# Nanobody design against an Alicyclobacillus (2Fe-2S)-binding protein

Target sequence: MSWTKVASLSEVPVGAMKQVTIDDLDIAIYHTDQGFYATSDVCTHASAFLTDGKLVGCIVECPKHGGKFNVTNGEPTAFPCVIPVETFPIEMRNDEIWVEA

Starting nanobody (VHH): QVQLQESGGGLVQPGGSLRLSCAASGFTSSHYYLNWVRQAPGEGREWVSSIRLLNGTTYYADSVKGRFTIARDNVKNTLYLLMDSLKSDDTAVYYCARGHPGAFYDLEFFRSWGQGTQVTVSS

Co-folded model of the target and the binder:
């Protein structure tokens, strides 16, 4: 596993999320008021990307079936999602966002 | 880049056993799933089994649960499917595939596929 620059800070203001890709691994990055987090962008319940849904605080809602996850730890917070999403280390380095995948 | 190559298919009698292998290389992340998928003549592709590379957790379709075992040799980067108590319904081309974490049974998110190996179960 290695660290990759995936975005600049200006691309992801507070409250935003963004899909980034390392190889063909789709990763959601989230800029919350608590900091940056990263998860797999593929919802564990359905064929959907979390970055196409909604982010409210640290809770992302899948667009397809309304499943929700806590982005800080990947844990599901609302049925029908019961399987956690993968999480990834993420760091801000200067004005750059880096993910280890 | 990513390379997946299956082997070990063949003709076997009902009740017999077979081990499939998949040599898997060309990816650096442990976040992917490796998968077995099969396609019987004239049918769509059916998910069979998955293993999460990060921690080795395994998943099985109901149709094979208790008869098939997925395993991985991390040193050799080889995926296995151990098939026991084979039935005629198991006749298919078996593919290994590399899948995105998340919906591990959803073929839409399978990124890389092998060419397949034929398993034929007949008396």
């Amino acid at each position: 596993m290695s660290w990759t620059k995936v975005a600049s800070l200006s691309e992801v203001p507070v409250g935003a999320m963004k899909q980034v890709t390392i190889d063909d691994l789709d990763i959601a990055i989230y800029h919350t008021d608590q900091g940056f987090y990263a998860t797999s962008d593929v919802c564990t319940h359905a064929s959907a990307f979390l970055t196409d849904g909604k982010l409210v605080g640290c809770i992302v809602e899948c667009p397809k079936h309304g499943g929700k996850f806590n982005v800080t730890n990947g844990e599901p917070t609302a049925f029908p999602c019961v399987i956690p999403v993968e999480t990834f280390p993420i760091e801000m380095r200067n004005d750059e966002i880096w993910v280890e995948a | 880049q990513v390379q997946l190559q299956e082997s070990g298919g063949g003709l076997v009698q009902p009740g017999g056993s077979l081990r499939l292998s998949c040599a898997a290389s060309g990816f650096t992340s442990s976040h992917y799933y490796l998968n077995w998928v099969r396609q019987a003549p004239g049918e769509g592709r059916e998910w069979v089994s998955s293993i999460r590379l990060l921690n080795g957790t395994t998943y099985y379709a109901d149709s094979v649960k208790g008869r098939f075992t997925i395993a991985r040799d991390n040193v050799k980067n080889t995926l296995y499917l151990l098939m026991d108590s084979l039935k005629s319904d198991d006749t298919a081309v078996y593919y290994c595939a590399r899948g995105h974490p998340g919906a591990f049974y959803d073929l839409e998110f399978f990124r890389s596929w092998g060419q397949g190996t034929q398993v034929t179960v007949s008396s």

The site on this (2Fe-2S)-binding protein includes an acidic stretch, Asp23 to Asp26, with Leu25 in its midst. It extends over Ser40 to Phe49 and a patch around Met1, Glu86, Phe88 and Ala101. Numbering is sequential along each chain and follows no antibody scheme.

All structures and binding effects described here are predicted by computation, and none is measured. Each design is built on and compared with the current lead, initially the starting nanobody.

## CDR3 and its neighboring loops

G102Y, in CDR3, is computed to be unfavorable. The glycine only grazes target Val42, Cys43 and Thr44, and the variant has no reliable predicted pose. A bulky ring may not fit here, or the loop may need glycine's flexibility.

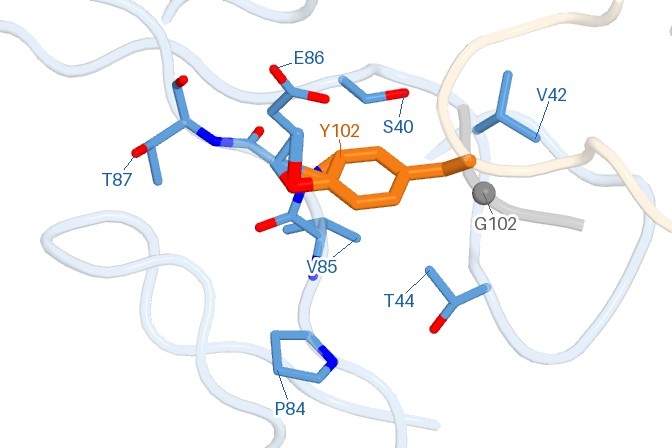
G102Y near target Val42, Thr44 and Glu86, with the old side chain in gray, the new one in orange and target residues in blue. Here and below, any dashes link polar atoms that lie close in one sampled model; the discussion ignores those that don't recur across predictions.

S112G, at the end of CDR3, is computed to be about neutral and is not kept. Neither residue touches the target consistently. Elsewhere, binder Tyr32 trades its hydrogen bond to target Asp24 for one to the Asp23 backbone, and binder Thr28 and His31 gain contacts, without a clear net benefit.

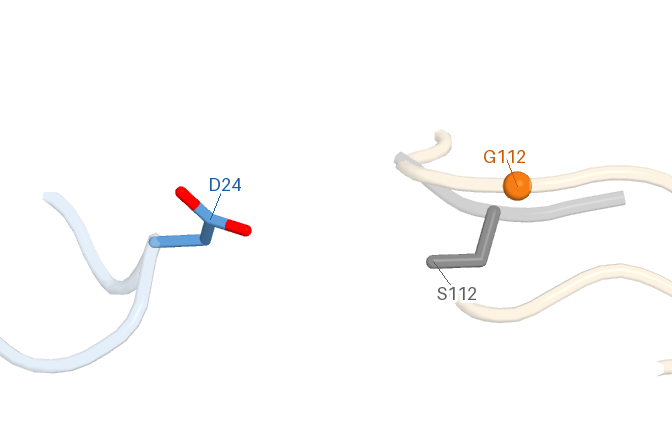
S112G beside target Asp24.

The combination T28P/D106F/F109Y is computed to be unfavorable. In the current lead, CDR1 Thr28 brushes target Met1, while in CDR3 Asp106 hydrogen-bonds to target Ser47 and Phe109 rests against target Val42, Ser47 and Phe49. Phenylalanine cannot supply the aspartate's bond, but the variant's placement is uncertain and no single cause can be assigned.

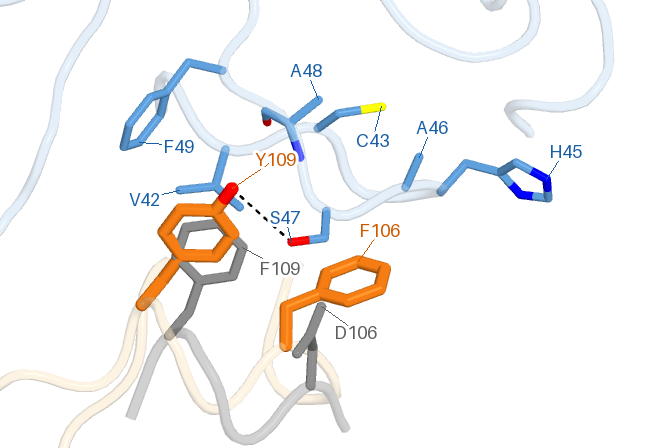
D106F/F109Y near target Val42, Ser47 and Phe49.

For P101V, the computed effect is unfavorable. CDR3 Pro101 lies against target Leu25 and Glu86, and its backbone hydrogen-bonds to target Ser40. Valine is also nonpolar yet gives no dependable pose, which suggests that proline's ring helps shape the loop.

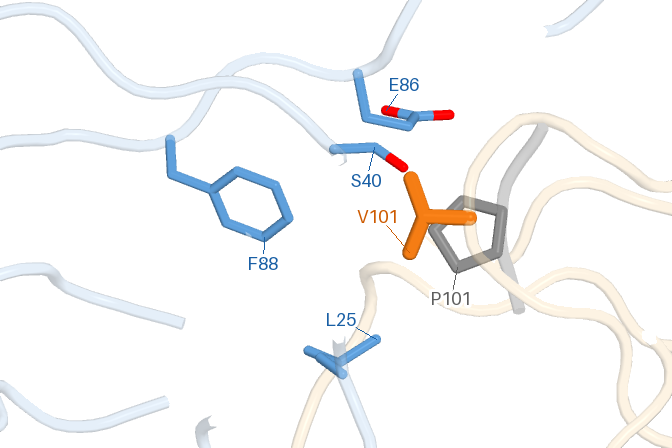
P101V among target Leu25, Ser40, Glu86 and Phe88.

T28H/R52Y/D106N, spanning all three CDRs, is computed to be unfavorable. It removes the charge that lets CDR2 Arg52 form a salt bridge with target Glu86, and it alters the binder's partner for target Ser47. Either could matter, but the new contacts cannot be modelled with confidence.

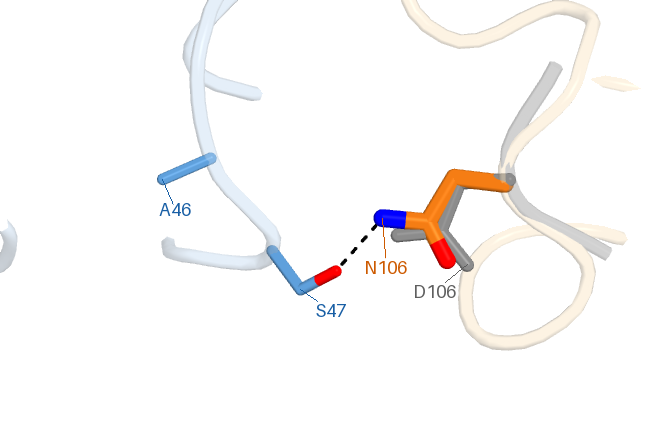
D106N beside target Ala46 and Ser47.

Together, Y33I/P101H/F109Y are computed to be unfavorable. CDR1 Tyr33 hardly reaches target Glu86, whereas binder Pro101 and Phe109 both provide packing. More polar rings may suit those two positions poorly, though there is no trustworthy pose to show it.

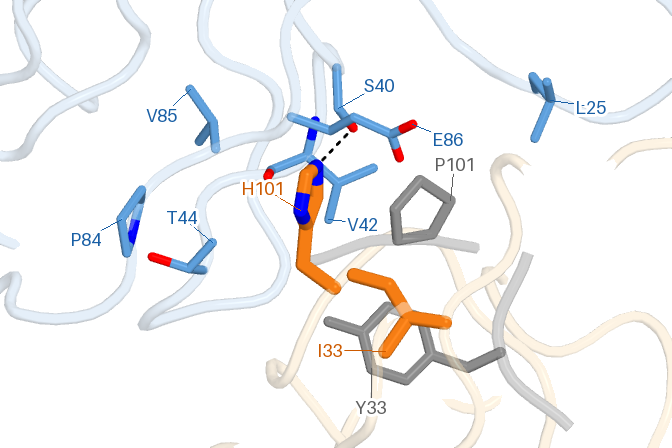
Y33I/P101H near target Leu25, Ser40 and Glu86.

## CDR1 and the interface rim

S29R/H31G/Y105D is computed to be unfavorable, with no settled binding mode. In the current lead, Ser29 skims target Leu25 and Ala101, His31 sits against target Met1, Phe88 and Ala101, and CDR3 Tyr105 hydrogen-bonds to the target His45 backbone. Removing two rings and adding two charges offers several possible causes.

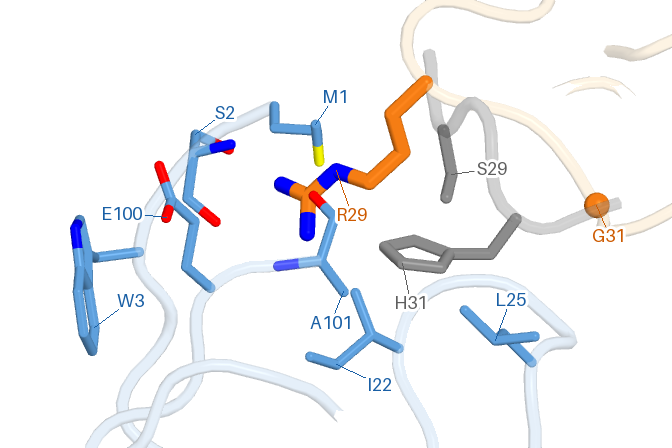
S29R/H31G laid onto the earlier design's pose, near target Met1, Leu25 and Ala101.

The CDR3 substitution F104T is computed to be unfavorable. Phe104 makes only glancing contact with target Ile83, yet the threonine variant cannot be placed reliably. The contacts do not explain this result.

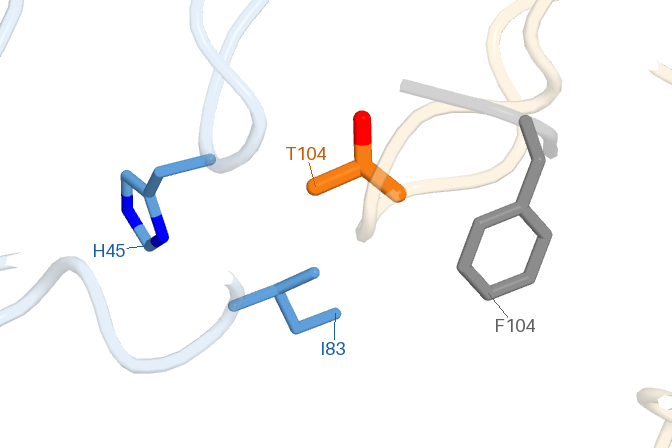
F104T laid onto the earlier design's pose, beside target His45 and Ile83.

With Y33A, the computed change is unfavorable and the complex becomes uncertain. Since binder Tyr33 only brushes target Glu86, its ring may serve mainly to support the nanobody's own loops.

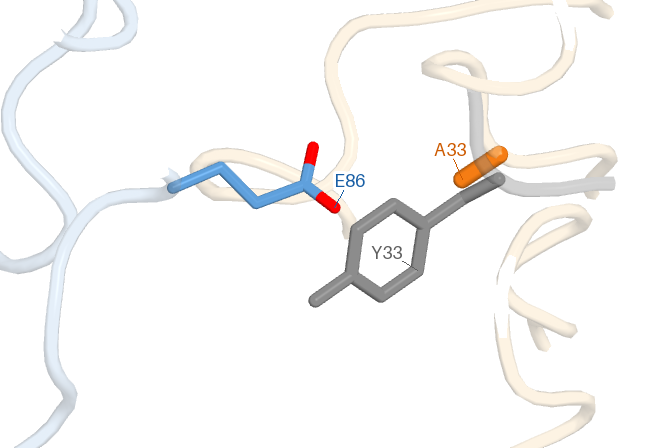
Y33A beside target Glu86.

Y32S/R52L/G102P is computed to be unfavorable. CDR1 Tyr32 hydrogen-bonds to target Asp24 and leans on Leu25, and serine is probably too short to do both. Leucine cannot replace the salt bridge to target Glu86, and proline restricts the CDR3 backbone. No clear pose emerges to separate these effects.

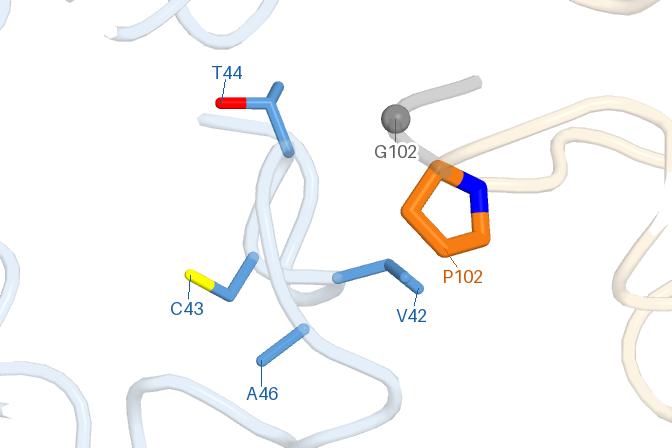
G102P near target Val42, Cys43, Thr44 and Ala46.

On its own, S29M is computed to be unfavorable. The small CDR1 serine lies just within reach of target Leu25 and Ala101. Methionine might seem suited to these nonpolar neighbors, but it yields no convincing complex, perhaps for lack of room.

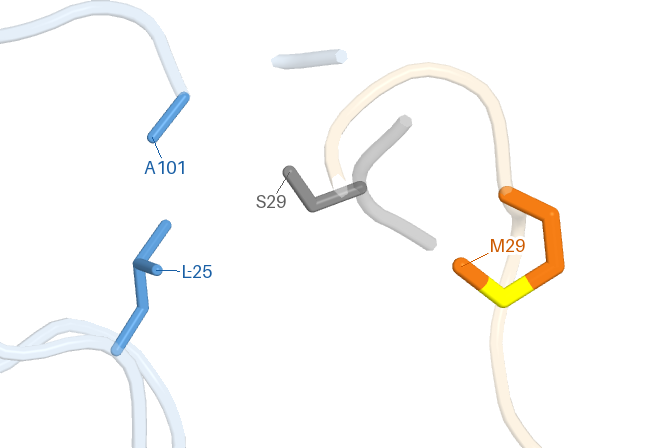
S29M laid onto the earlier design's pose, near target Leu25 and Ala101.

## Packing surfaces of CDR3 and CDR1

F109Q is computed to be unfavorable. It replaces the ring lying on target Val42, Ser47 and Phe49 with a flexible amide, leaving the pose in doubt. This largely nonpolar patch probably prefers a hydrophobic partner.

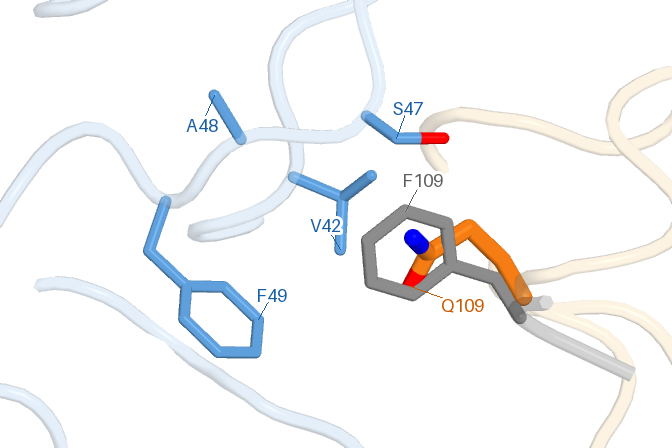
F109Q facing target Val42, Ser47, Ala48 and Phe49.

For H31L/Y32I/H100V, the computed outcome is unfavorable. CDR3 His100 contacts target Leu25, Asp26 and Val42 and hydrogen-bonds to the Asp26 backbone. Aliphatic side chains can reproduce neither that bond nor the one from binder Tyr32 to target Asp24, which may be why the variant finds no well-defined position.

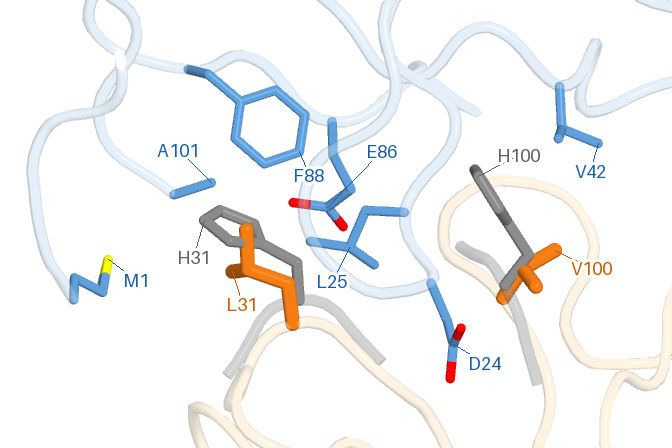
H31L/H100V near target Met1, Leu25, Val42 and Phe88.

Taken alone, F109Y is computed to be unfavorable. Only a hydroxyl is added to the ring facing target Val42, Ser47 and Phe49, yet the pose is no longer dependable. As with glutamine, a polar group seems poorly accommodated, and this may have contributed in both earlier combinations containing F109Y.

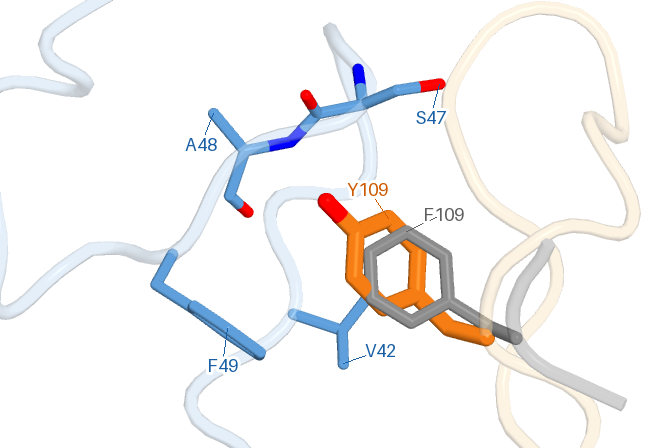
F109Y facing target Val42, Ser47, Ala48 and Phe49.

Y105W is computed to be favorable, and this design becomes the current lead. The tyrosine's hydrogen bond to the target His45 backbone disappears, and tryptophan only lightly touches target Thr44 and His45. These contacts do not account for the gain, although the larger ring might alter how CDR3 sits.

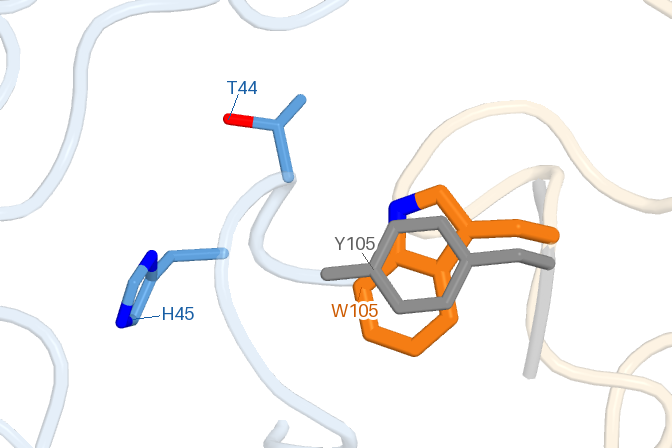
Y105W beside target Thr44 and His45.

Added to Y105W, H31Y/H100Q/A103L is computed to be strongly favorable, and all three substitutions join the current lead. Before the change, binder His31 hydrogen-bonds to target Glu86 and lies against Glu86, Phe88 and Ala101. Tyr31 gives up the bond but extends that packing to target Met1 and Leu25.

Binder Gln100 loses histidine's contact with target Val42 and keeps its bond to the Asp26 backbone. It adds hydrogen bonds to the target Asp24 backbone and Asp26 side chain, as suits an amide that can both donate and accept. Binder Ala103 has a backbone hydrogen bond with target Cys43, whereas Leu103 lies along target Thr44, His45, Ala46 and Ser47.

Nearby, binder Tyr32 shifts from target Asp24 to Asp23, Arg98 gains a bond to the target Asp23 backbone, and Pro101 leaves target Leu25. This design alone cannot apportion the credit.

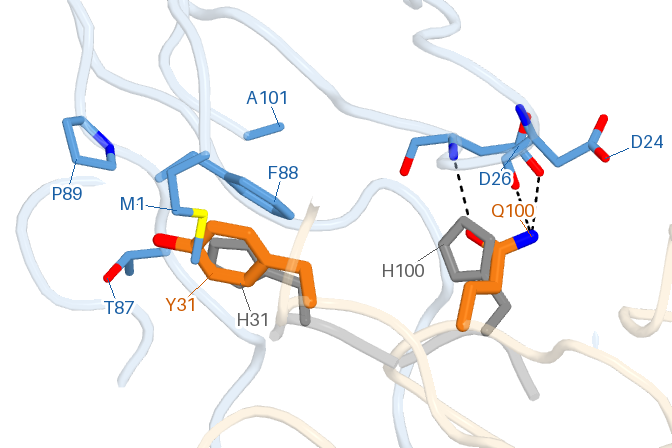
H31Y/H100Q near target Met1, Asp24, Asp26, Phe88 and Ala101.

## Around target Glu86 and the acidic stretch

R52Y/F109V/R111Y is computed to be strongly unfavorable. In the current lead, Arg52 pairs with target Glu86, while CDR3 Arg111 pairs with target Asp26 and rests on Asp24. Tyrosines cannot form these salt bridges, and valine offers target Val42 and Phe49 less surface than phenylalanine. The variant lacks a credible pose, and any of these losses could contribute.

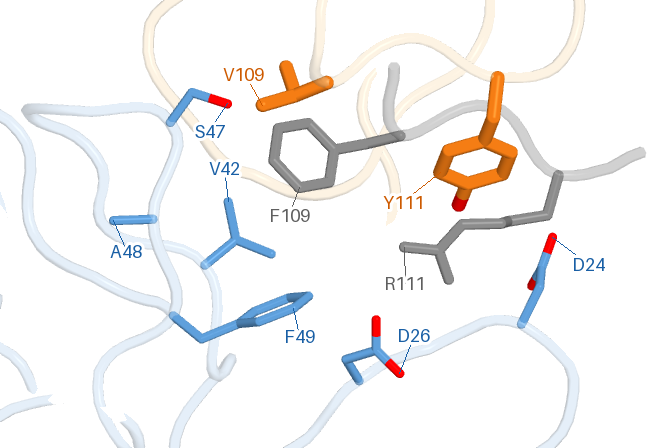
F109V/R111Y near target Asp24, Asp26, Val42 and Phe49.

The reversion Y31H is computed to be strongly unfavorable, so Tyr31 stays. Histidine regains its bond to target Glu86 but no longer reaches Met1, and binder Gln100 loses its bond to the target Asp24 backbone. New contacts from binder Tyr32, Arg98 and Asp106 do not compensate. This isolates Tyr31 as important in this background, probably through broader packing and an influence on how Gln100 sits.

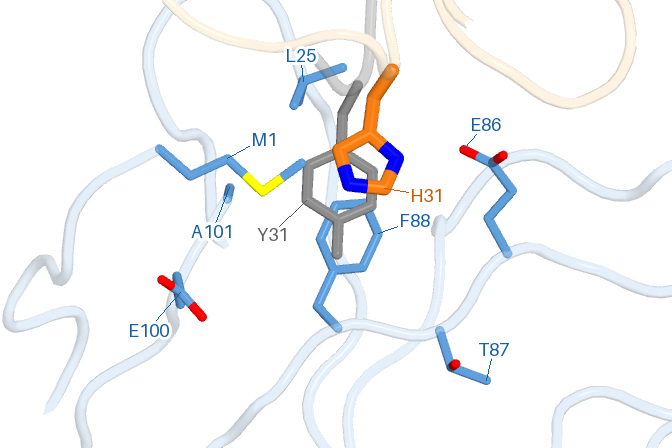
Y31H among target Met1, Leu25, Glu86, Phe88 and Ala101.

## The whole interface

The best design overall is H31Y/H100Q/A103L/Y105W, which is computed to be far more favorable than the start and has a confidently predicted interface.

Final nanobody: QVQLQESGGGLVQPGGSLRLSCAASGFTSSYYYLNWVRQAPGEGREWVSSIRLLNGTTYYADSVKGRFTIARDNVKNTLYLLMDSLKSDDTAVYYCARGQPGLFWDLEFFRSWGQGTQVTVSS

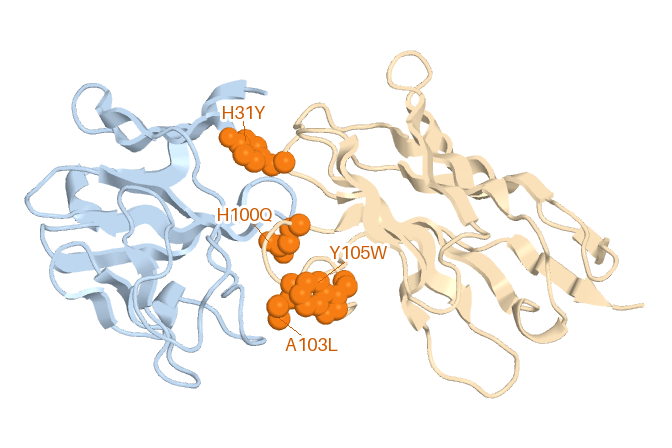
The final complex, with the target in pale blue, the binder in pale orange and the side chains that differ from the start as orange spheres.

The predictions favor a binder that combines nonpolar packing with polar partners for the target's acidic residues. The clearest preferences are tyrosine at binder position 31, covering target Met1, Leu25, Glu86, Phe88 and Ala101, and phenylalanine at 109, against target Val42, Ser47 and Phe49. Binder Arg52, Arg98 and Arg111 supply positive charge for target Glu86, Asp23/Asp24 and Asp26, respectively, while binder Tyr32 and Gln100 hydrogen-bond along the acidic stretch. Binder Leu103 covers target Thr44 to Ser47, though neither it nor Gln100 is tested alone. Tryptophan is preferred to tyrosine at binder position 105 despite little direct contact.

In the binder, the predictions argue against polar groups at 109, large residues in place of Ser29 or Gly102, replacing Pro101, and combinations that remove the salt bridges. They also favor keeping the rings of Tyr33 and Phe104, so light contact with the target is no guarantee that a position is free to change.